Biochemist: How does a binder cover exposed hydrophobic side chains while satisfying acidic groups at one end of the site and an arginine at the other? That is the problem this Rap1a immunity protein domain-containing protein poses for a 65-residue minibinder.

Target: MNPSHRLLCALALPWLLLPAAAAANDFPTAERVIYVQECMRTHPGPHFEMINKCSCAVDAMASEVPFDDYVGMTTVVNAMSIGGERGGALRDNESVKPQIKRYRELETKVHKACFINDSK

Starting binder: GNYSAEDVLNMSDEEFFALIQLYITFRIAMKDSPDDEEVFSQFSDEELELIFLFGELLDYYKANQ

Computed backbone of the complex, before any changes:
């Protein structure tokens, strides 16, 4: 038996590698906390209800998009709140409009799935 | 520091969009690395000042929506 055959047989033990199937939810804990805090601030209600609904929303968000996409979309959307002409410049920019639309549609979807009322 | 909130509010559109991209790059690098000091070393002191200032502005304006 050649030494090269021993190496090939040793690499054929895939059961040691099975567990990497955990859902790749790559949102850092701090970012999930920030989302929940902002979600609860903008959707006032009983604390236990809203902390659970907003946690549902960030979990759904994290299952829909990679964190890198989330950062891109949310940075642009949040920058629109910076005062005056800076927000207007973002809304008029053709390269950022699709990201704003994608985020708003995604947020509506996850809020609806988690019974969060966005009608304000 | 070398920058203030007023500098960000008065910069050109092109500079503002570049700052947004810089901030996004920083946040992605922080998520991908277990070593904060290594991430900080990828940016100049000037860039880090702008990144942190921009983060504070985002938080301020979000809280005052």
């Amino acid at each position: 038996m050649n030494p090269s055959h021993r190496l090939l047989c040793a690499l054929a033990l895939p059961w040691l590698l099975l567990p990497a199937a955990a859902a790749a939810n790559d949102f850092p804990t701090a970012e999930r906390v920030i989302y929940v805090q902002e979600c609860m601030r903008t959707h006032p209600g009983p604390h236990f209800e809203m902390i659970n609904k907003c946690s549902c929303a960030v979990d759904a968000m994290a299952s829909e998009v990679p964190f890198d996409d989330y950062v891109g979309m949310t940075t642009v959307v949040n920058a629109m709140s910076i005062g005056g002409e800076r927000g207007g410049a973002l809304r008029d920019n053709e390269s950022v409009k699709p990201q704003i639309k994608r985020y708003r549609e995604l947020e509506t979807k996850v809020h609806k799935a988690c019974f969060i009322n966005d009608s304000k | 520091g070398n920058y203030s909130a007023e500098d960000v509010l008065n910069m050109s559109d092109e500079e503002f969009f570049a700052l947004i991209q810089l901030y996004i790059t920083f946040r992605i690098a922080m998520k991908d690395s277990p070593d904060d000091e290594e991430v900080f070393s990828q940016f100049s002191d000037e860039e880090l000042e702008l990144i942190f200032l921009f983060g504070e502005l985002l938080d301020y304006y979000k809280a005052n929506q």

Structural biologist: All structures and binding changes here are computed, not measured. Each candidate is compared with the template, the best design so far. Swapped residues are the binder's, and those they touch are the target's.

Biochemist: Take methionine 11 to aspartate with isoleucine 28 to proline. Met11's backbone hydrogen-bonds to Arg86, and Ile28 rests against Asp68. Better binder, worse, or equivalent?

Structural biologist: Far worse, as predicted. The backbone bond survives and Pro28 touches Asp68 and Val71, but proline may distort the binder's second helix.

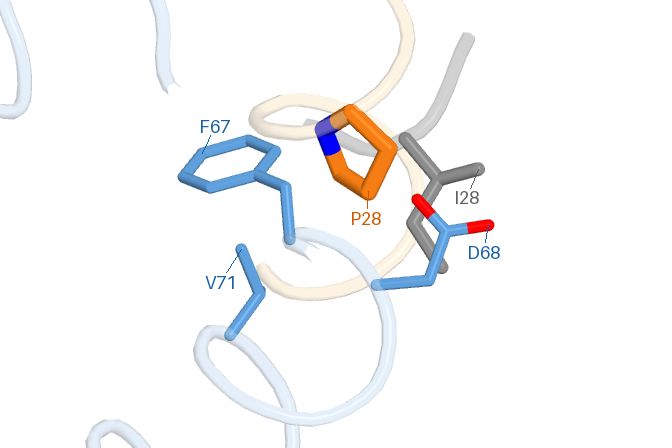
Isoleucine 28 (gray) to proline (orange), with target Phe67, Asp68 and Val71 in blue. The close-ups each come from a single predicted structure, whose polar contacts are dashed; the text counts only contacts that most of the models share.

Biochemist: Valine 8 to glutamine, methionine 11 to aspartate, tyrosine 61 to phenylalanine. Val8 grazes Arg86, Met11 bonds to it, and Tyr61 covers Ser81, Ile82 and Gly83. Is binding lower or higher?

Structural biologist: Much lower in the model. Positions 8 and 11 leave Arg86, binder Asp13 loses its salt bridge there, and Phe61 loses Gly83. The weakened hold on Arg86 probably contributes.

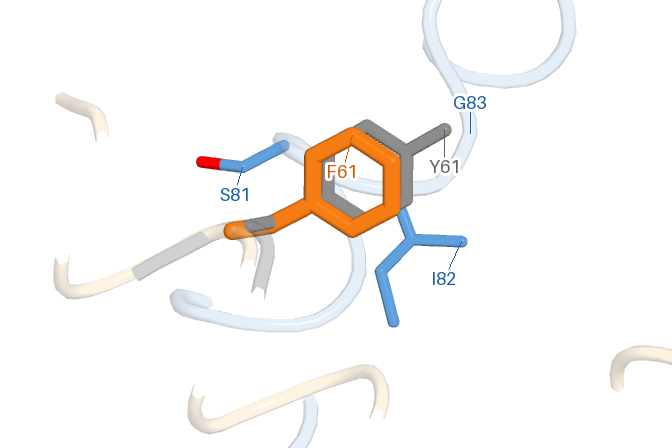
Tyrosine 61 to phenylalanine, beside target Ser81, Ile82 and Gly83.

Biochemist: Isoleucine 28 to arginine, glutamine 65 to alanine. Ile28 meets Asp68, and Gln65 hydrogen-bonds to Ser81. How does this compare?

Structural biologist: It is predicted to bind about as the template does, so neither swap is kept. Arg28 hydrogen-bonds to Asp68's backbone while Ala65 loses Ser81, perhaps cancelling out.

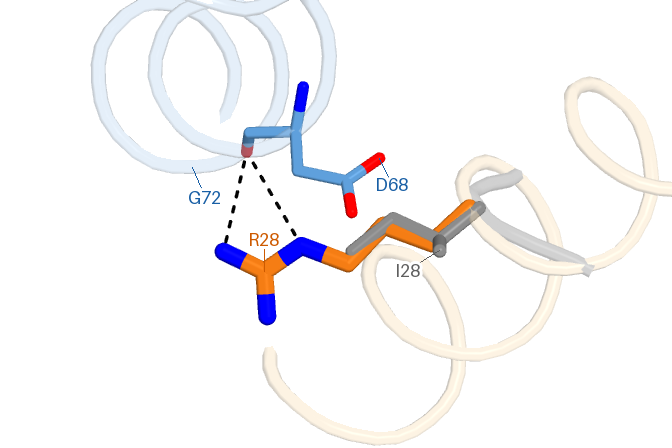
Isoleucine 28 to arginine, near target Asp68 and Gly72.

Biochemist: Isoleucine 28 to glutamate, phenylalanine 54 to asparagine, leucine 57 to phenylalanine. Ile28 touches Asp68, Phe54 leans on Ile82, and Leu57 brushes it. Does this improve or worsen binding?

Structural biologist: It greatly worsens predicted binding, leaving no reliable placement. Repulsion from Asp68 and lost hydrophobic cover on Ile82 are both plausible.

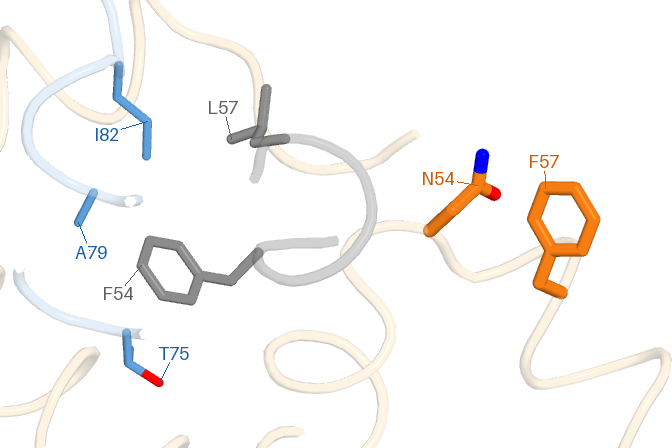
Leucine 57 to phenylalanine and phenylalanine 54 to asparagine, overlaid on the earlier pose with target Thr75, Ala79 and Ile82.

Biochemist: Evaluate phenylalanine 17 to leucine. The ring lies against Ala89, Leu90 and Asn93.

Structural biologist: A better predicted binder, and the new template. Leu17 only skims Leu90, Asn93 and Val96, but binder Phe16 gains Ala79. The smaller residue may let its neighbour settle in.

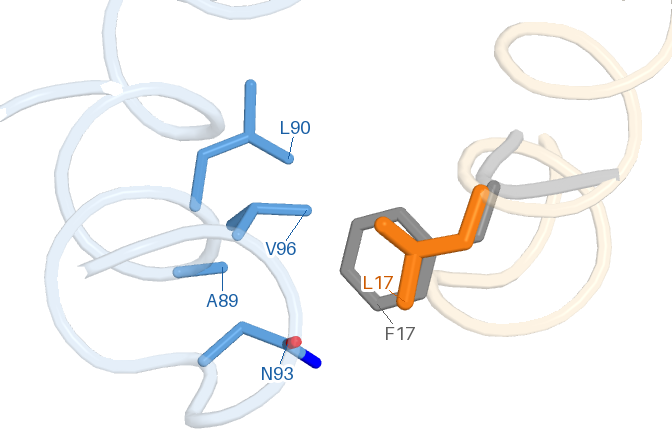
Phenylalanine 17 to leucine, with target Ala89, Leu90, Asn93 and Val96.

Biochemist: Aspartate 13 to tyrosine, isoleucine 20 to methionine. Asp13 pairs with Arg86, and Ile20 contacts Ala79 and Leu90. Lower or higher affinity?

Structural biologist: Lower, as computed. Tyr13 trades the salt bridge for hydrogen bonds to Ala89 and Asn93, while Met20 exchanges Ala79 for Val76. Either could be responsible.

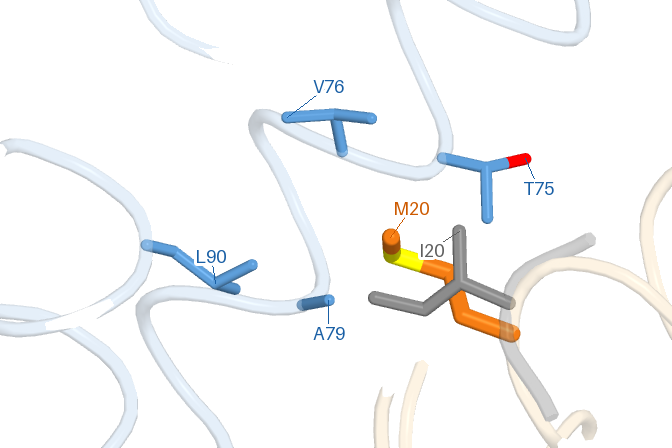
Isoleucine 20 to methionine, among target Thr75, Val76, Ala79 and Leu90.

Biochemist: Phenylalanine 16 to leucine, isoleucine 28 to lysine. Phe16 spans Ala79, Ile82, Arg86 and Leu90, and Ile28 meets Asp68. How does this candidate bind?

Structural biologist: Far more weakly than the template, the model says. Lys28 still touches Asp68, but Leu16 retains only Leu90, suggesting that leucine underfills the space.

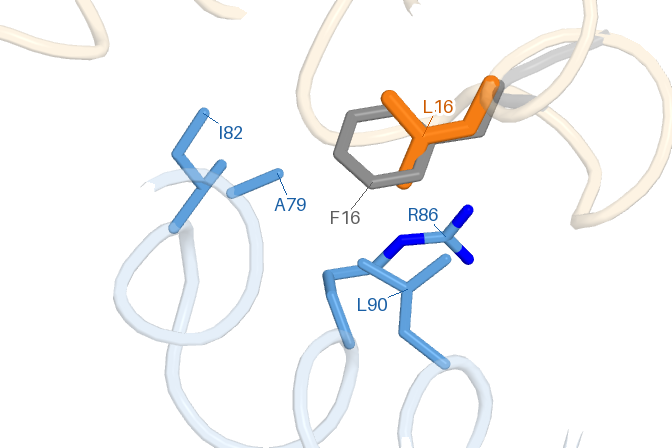
Phenylalanine 16 to leucine, with target Ala79, Ile82, Arg86 and Leu90.

Biochemist: Does isoleucine 24 to leucine help or hurt? Ile24 sits on Val71, Gly72 and Thr75.

Structural biologist: It hurts predicted binding. Leu24 has the same partners, so the contacts don't explain why.

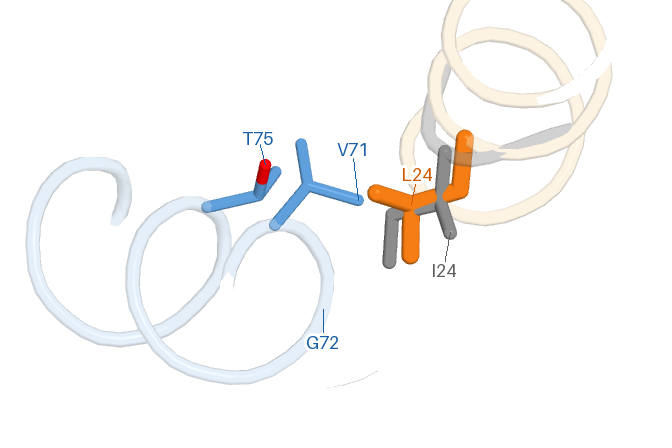
Isoleucine 24 to leucine, against target Val71, Gly72 and Thr75.

Biochemist: Phenylalanine 16 to tyrosine, tyrosine 61 to tryptophan. Phe16 touches Ala79, Ile82, Arg86 and Leu90, and Tyr61 covers Ser81 and Ile82. Better, worse, or equivalent?

Structural biologist: A worse binder by prediction. Trp61 keeps both partners, while Tyr16 hydrogen-bonds to Ala79's backbone but loses Ile82 and Leu90, possibly a poor exchange.

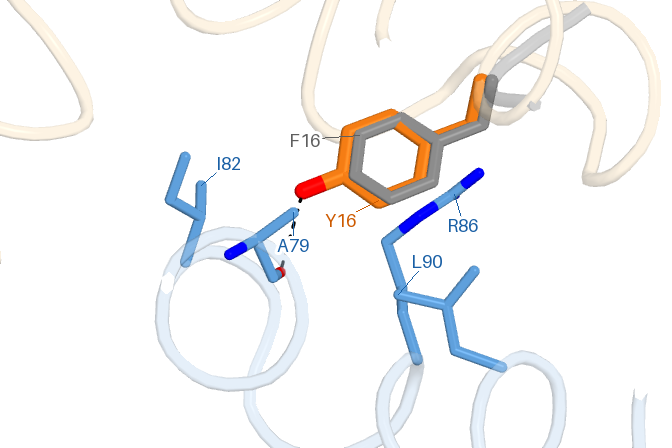
Phenylalanine 16 to tyrosine, with target Ala79, Ile82, Arg86 and Leu90.

Biochemist: Leucine 19 to valine, glutamine 21 to lysine. Neither original residue consistently touches the target. Is binding lower or higher?

Structural biologist: Higher in the model, so both join the template. Neither makes a lasting contact now either, leaving the gain unexplained.

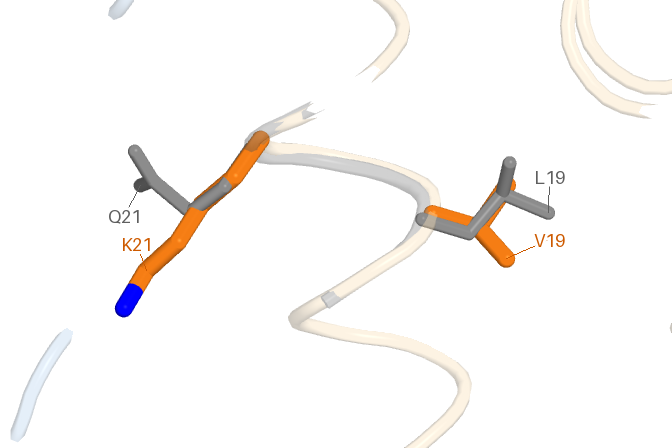
Glutamine 21 to lysine and leucine 19 to valine, with no target residue close enough to draw.

Biochemist: Phenylalanine 26 to tyrosine, isoleucine 28 to arginine, aspartate 32 to lysine. Only Ile28 has a steady partner, Asp68. How does this compare?

Structural biologist: It is expected to bind more tightly and becomes the template. Arg28 hydrogen-bonds to Asp68's backbone, Lys32 brushes Asp68, and Tyr26 has no regular partner. Positive charge probably suits this acidic edge, though no swap is isolated.

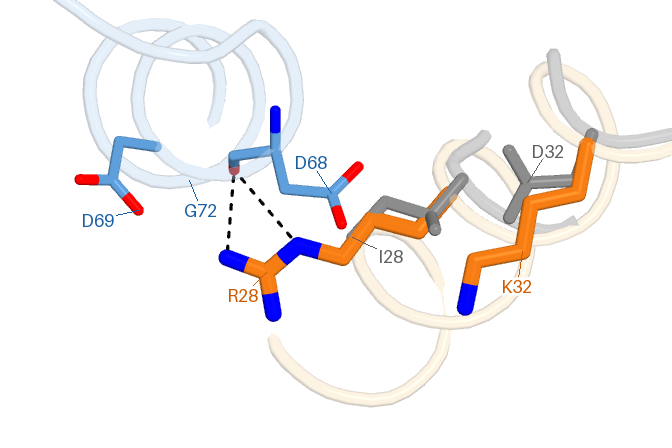
Isoleucine 28 to arginine and aspartate 32 to lysine, near target Asp68, Asp69 and Gly72.

Biochemist: Phenylalanine 16 to tryptophan, arginine 28 to serine, tyrosine 61 to leucine. Both original rings touch Ile82, and Arg28 holds Asp68. Does that improve or worsen binding?

Structural biologist: It worsens it sharply in the prediction, with no trustworthy docking. Tryptophan may crowd its site while the shorter residues give up contacts.

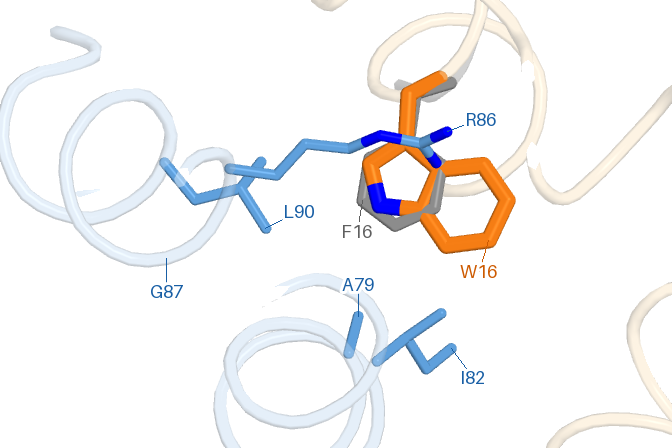
Phenylalanine 16 to tryptophan, with target Ala79, Ile82, Arg86 and Leu90.

Biochemist: Evaluate valine 8 to alanine, isoleucine 24 to leucine and lysine 31 to tryptophan. Val8 grazes Arg86, Ile24 meets Gly72 and Thr75, and Lys31 forms a salt bridge with Asp26.

Structural biologist: A far worse predicted binder, despite added contacts. Trp31 replaces the salt bridge with a bond to Asp26's backbone, which may compound the cost Leu24 shows alone.

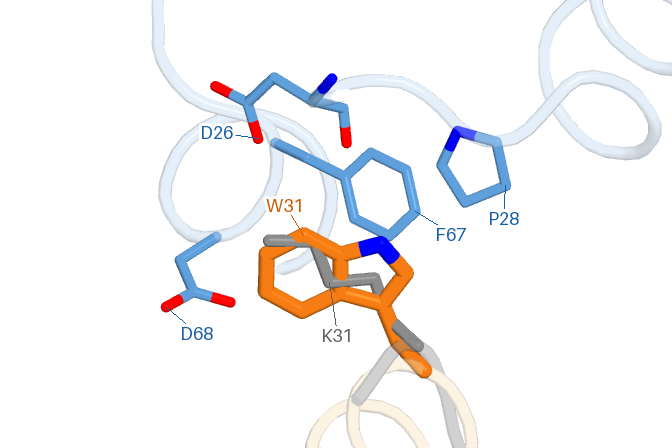
Lysine 31 to tryptophan, beside target Asp26, Pro28, Phe67 and Asp68.

Biochemist: Lys62 rests against Glu38. Is binding lower or higher after lysine 62 to valine?

Structural biologist: Neither; computed binding is essentially the same, and the template stays. Val62 touches Asn78 and its backbone bonds to Arg41, perhaps compensating for Glu38.

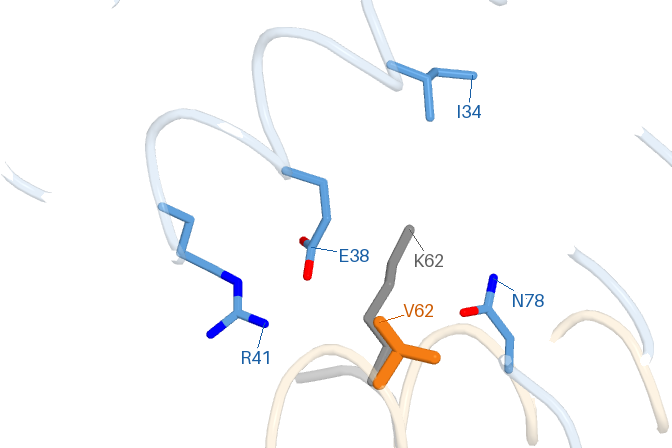
Lysine 62 to valine, near target Ile34, Glu38, Arg41 and Asn78.

Biochemist: Arg28 hydrogen-bonds to Asp68's backbone. How does arginine 28 to methionine compare?

Structural biologist: It is modelled to bind more weakly. Met28 still touches Asp68, so the missing hydrogen bond or charge likely matters.

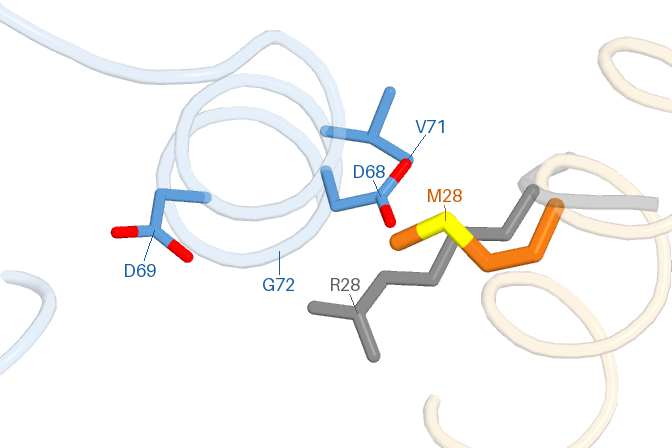
Arginine 28 to methionine, with target Asp68, Asp69, Val71 and Gly72.

Biochemist: Leucine 9 to phenylalanine, aspartate 13 to asparagine, leucine 17 to serine. Leu9's backbone and Asp13 hold Arg86, while Leu17 skims Asn93, Ser95 and Val96. Does this help or hurt?

Structural biologist: It badly hurts predicted binding. Phe9 moves onto Ile82 and Gly83, Asn13 offers Arg86 only a hydrogen bond, and Ser17 just grazes Asn93. A looser grip on Arg86 may contribute.

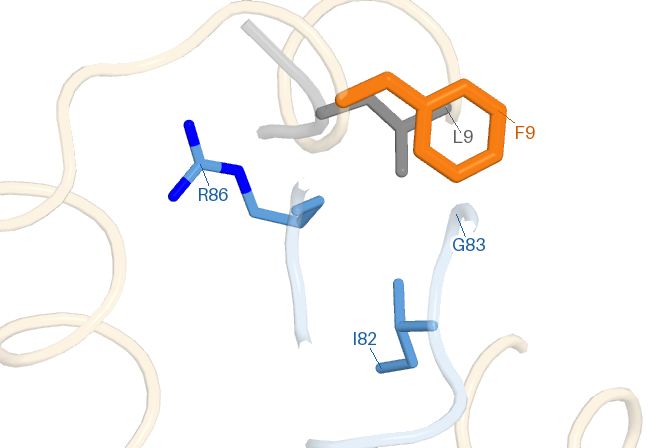
Leucine 9 to phenylalanine, beside target Ile82, Gly83 and Arg86.

Biochemist: Methionine 11 to arginine, lysine 31 to histidine. Met11's backbone bonds to Arg86, and Lys31 pairs with Asp26. Better, worse, or equivalent?

Structural biologist: Worse, as computed. Arg11 keeps the backbone bond, and His31 stays against Asp26, Pro28 and Phe67 without the salt bridge, a plausible cost.

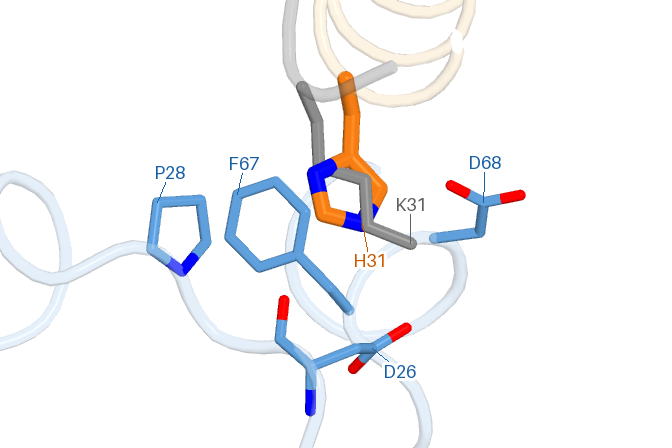
Lysine 31 to histidine, with target Asp26, Pro28, Phe67 and Asp68.

Biochemist: Leucine 9 to glycine, isoleucine 20 to proline, lysine 62 to methionine. Leu9 bonds to Arg86, Ile20 touches Ala79 and Leu90, and Lys62 meets Glu38. Lower or higher affinity?

Structural biologist: Far lower by prediction, with no dependable bound arrangement. Proline within the binder's second helix is one likely culprit.

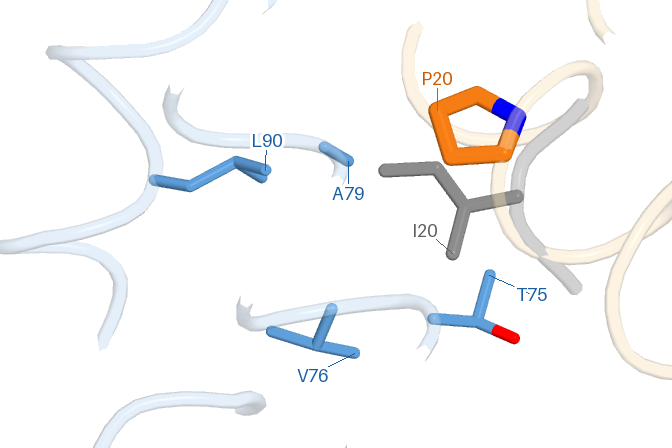
Isoleucine 20 to proline, overlaid on the earlier pose with target Thr75, Val76, Ala79 and Leu90.

Biochemist: Asp13 forms a salt bridge with Arg86. How does aspartate 13 to isoleucine compare?

Structural biologist: Its predicted binding about matches the template's, so aspartate stays. Ile13 rests on Ala89 and Leu90, apparently offsetting the lost bridge.

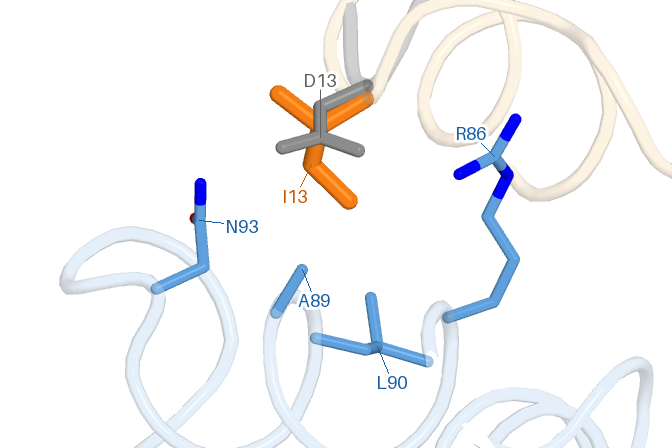
Aspartate 13 to isoleucine, near target Arg86, Ala89, Leu90 and Asn93.

Biochemist: Which design is best overall?

Structural biologist: The one carrying Leu17, Val19, Lys21, Tyr26, Arg28 and Lys32, predicted to bind far better than the start: GNYSAEDVLNMSDEEFLAVIKLYITYRRAMKKSPDDEEVFSQFSDEELELIFLFGELLDYYKANQ

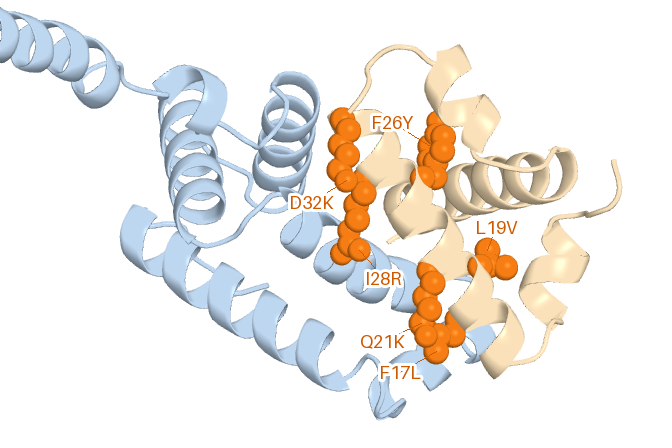
The final complex, with the target pale blue, the binder pale orange and changed side chains as orange spheres.

Biochemist: So what does this target want?

Structural biologist: The predictions favor a closely fitted hydrophobic centre. Binder Phe16 and Ile20 cover target Leu90, with the smaller leucine beside them at 17. Isoleucine rather than leucine at 24 meets target Gly72 and Thr75, and binder Phe54, Leu58 and Tyr61 surround target Ile82.

At the acidic edge they favor long, basic side chains: binder Arg27, Arg28 and Lys31 for target Glu31, Asp68 and Asp26, respectively. Target Arg86 takes backbone bonds from binder positions 9 and 11, while position 13 accepts aspartate or isoleucine, and 62 lysine or valine.

They disfavor proline in the second helix, replacing Phe16 and removing the charge of Lys31, although those warnings all come from candidates with several swaps.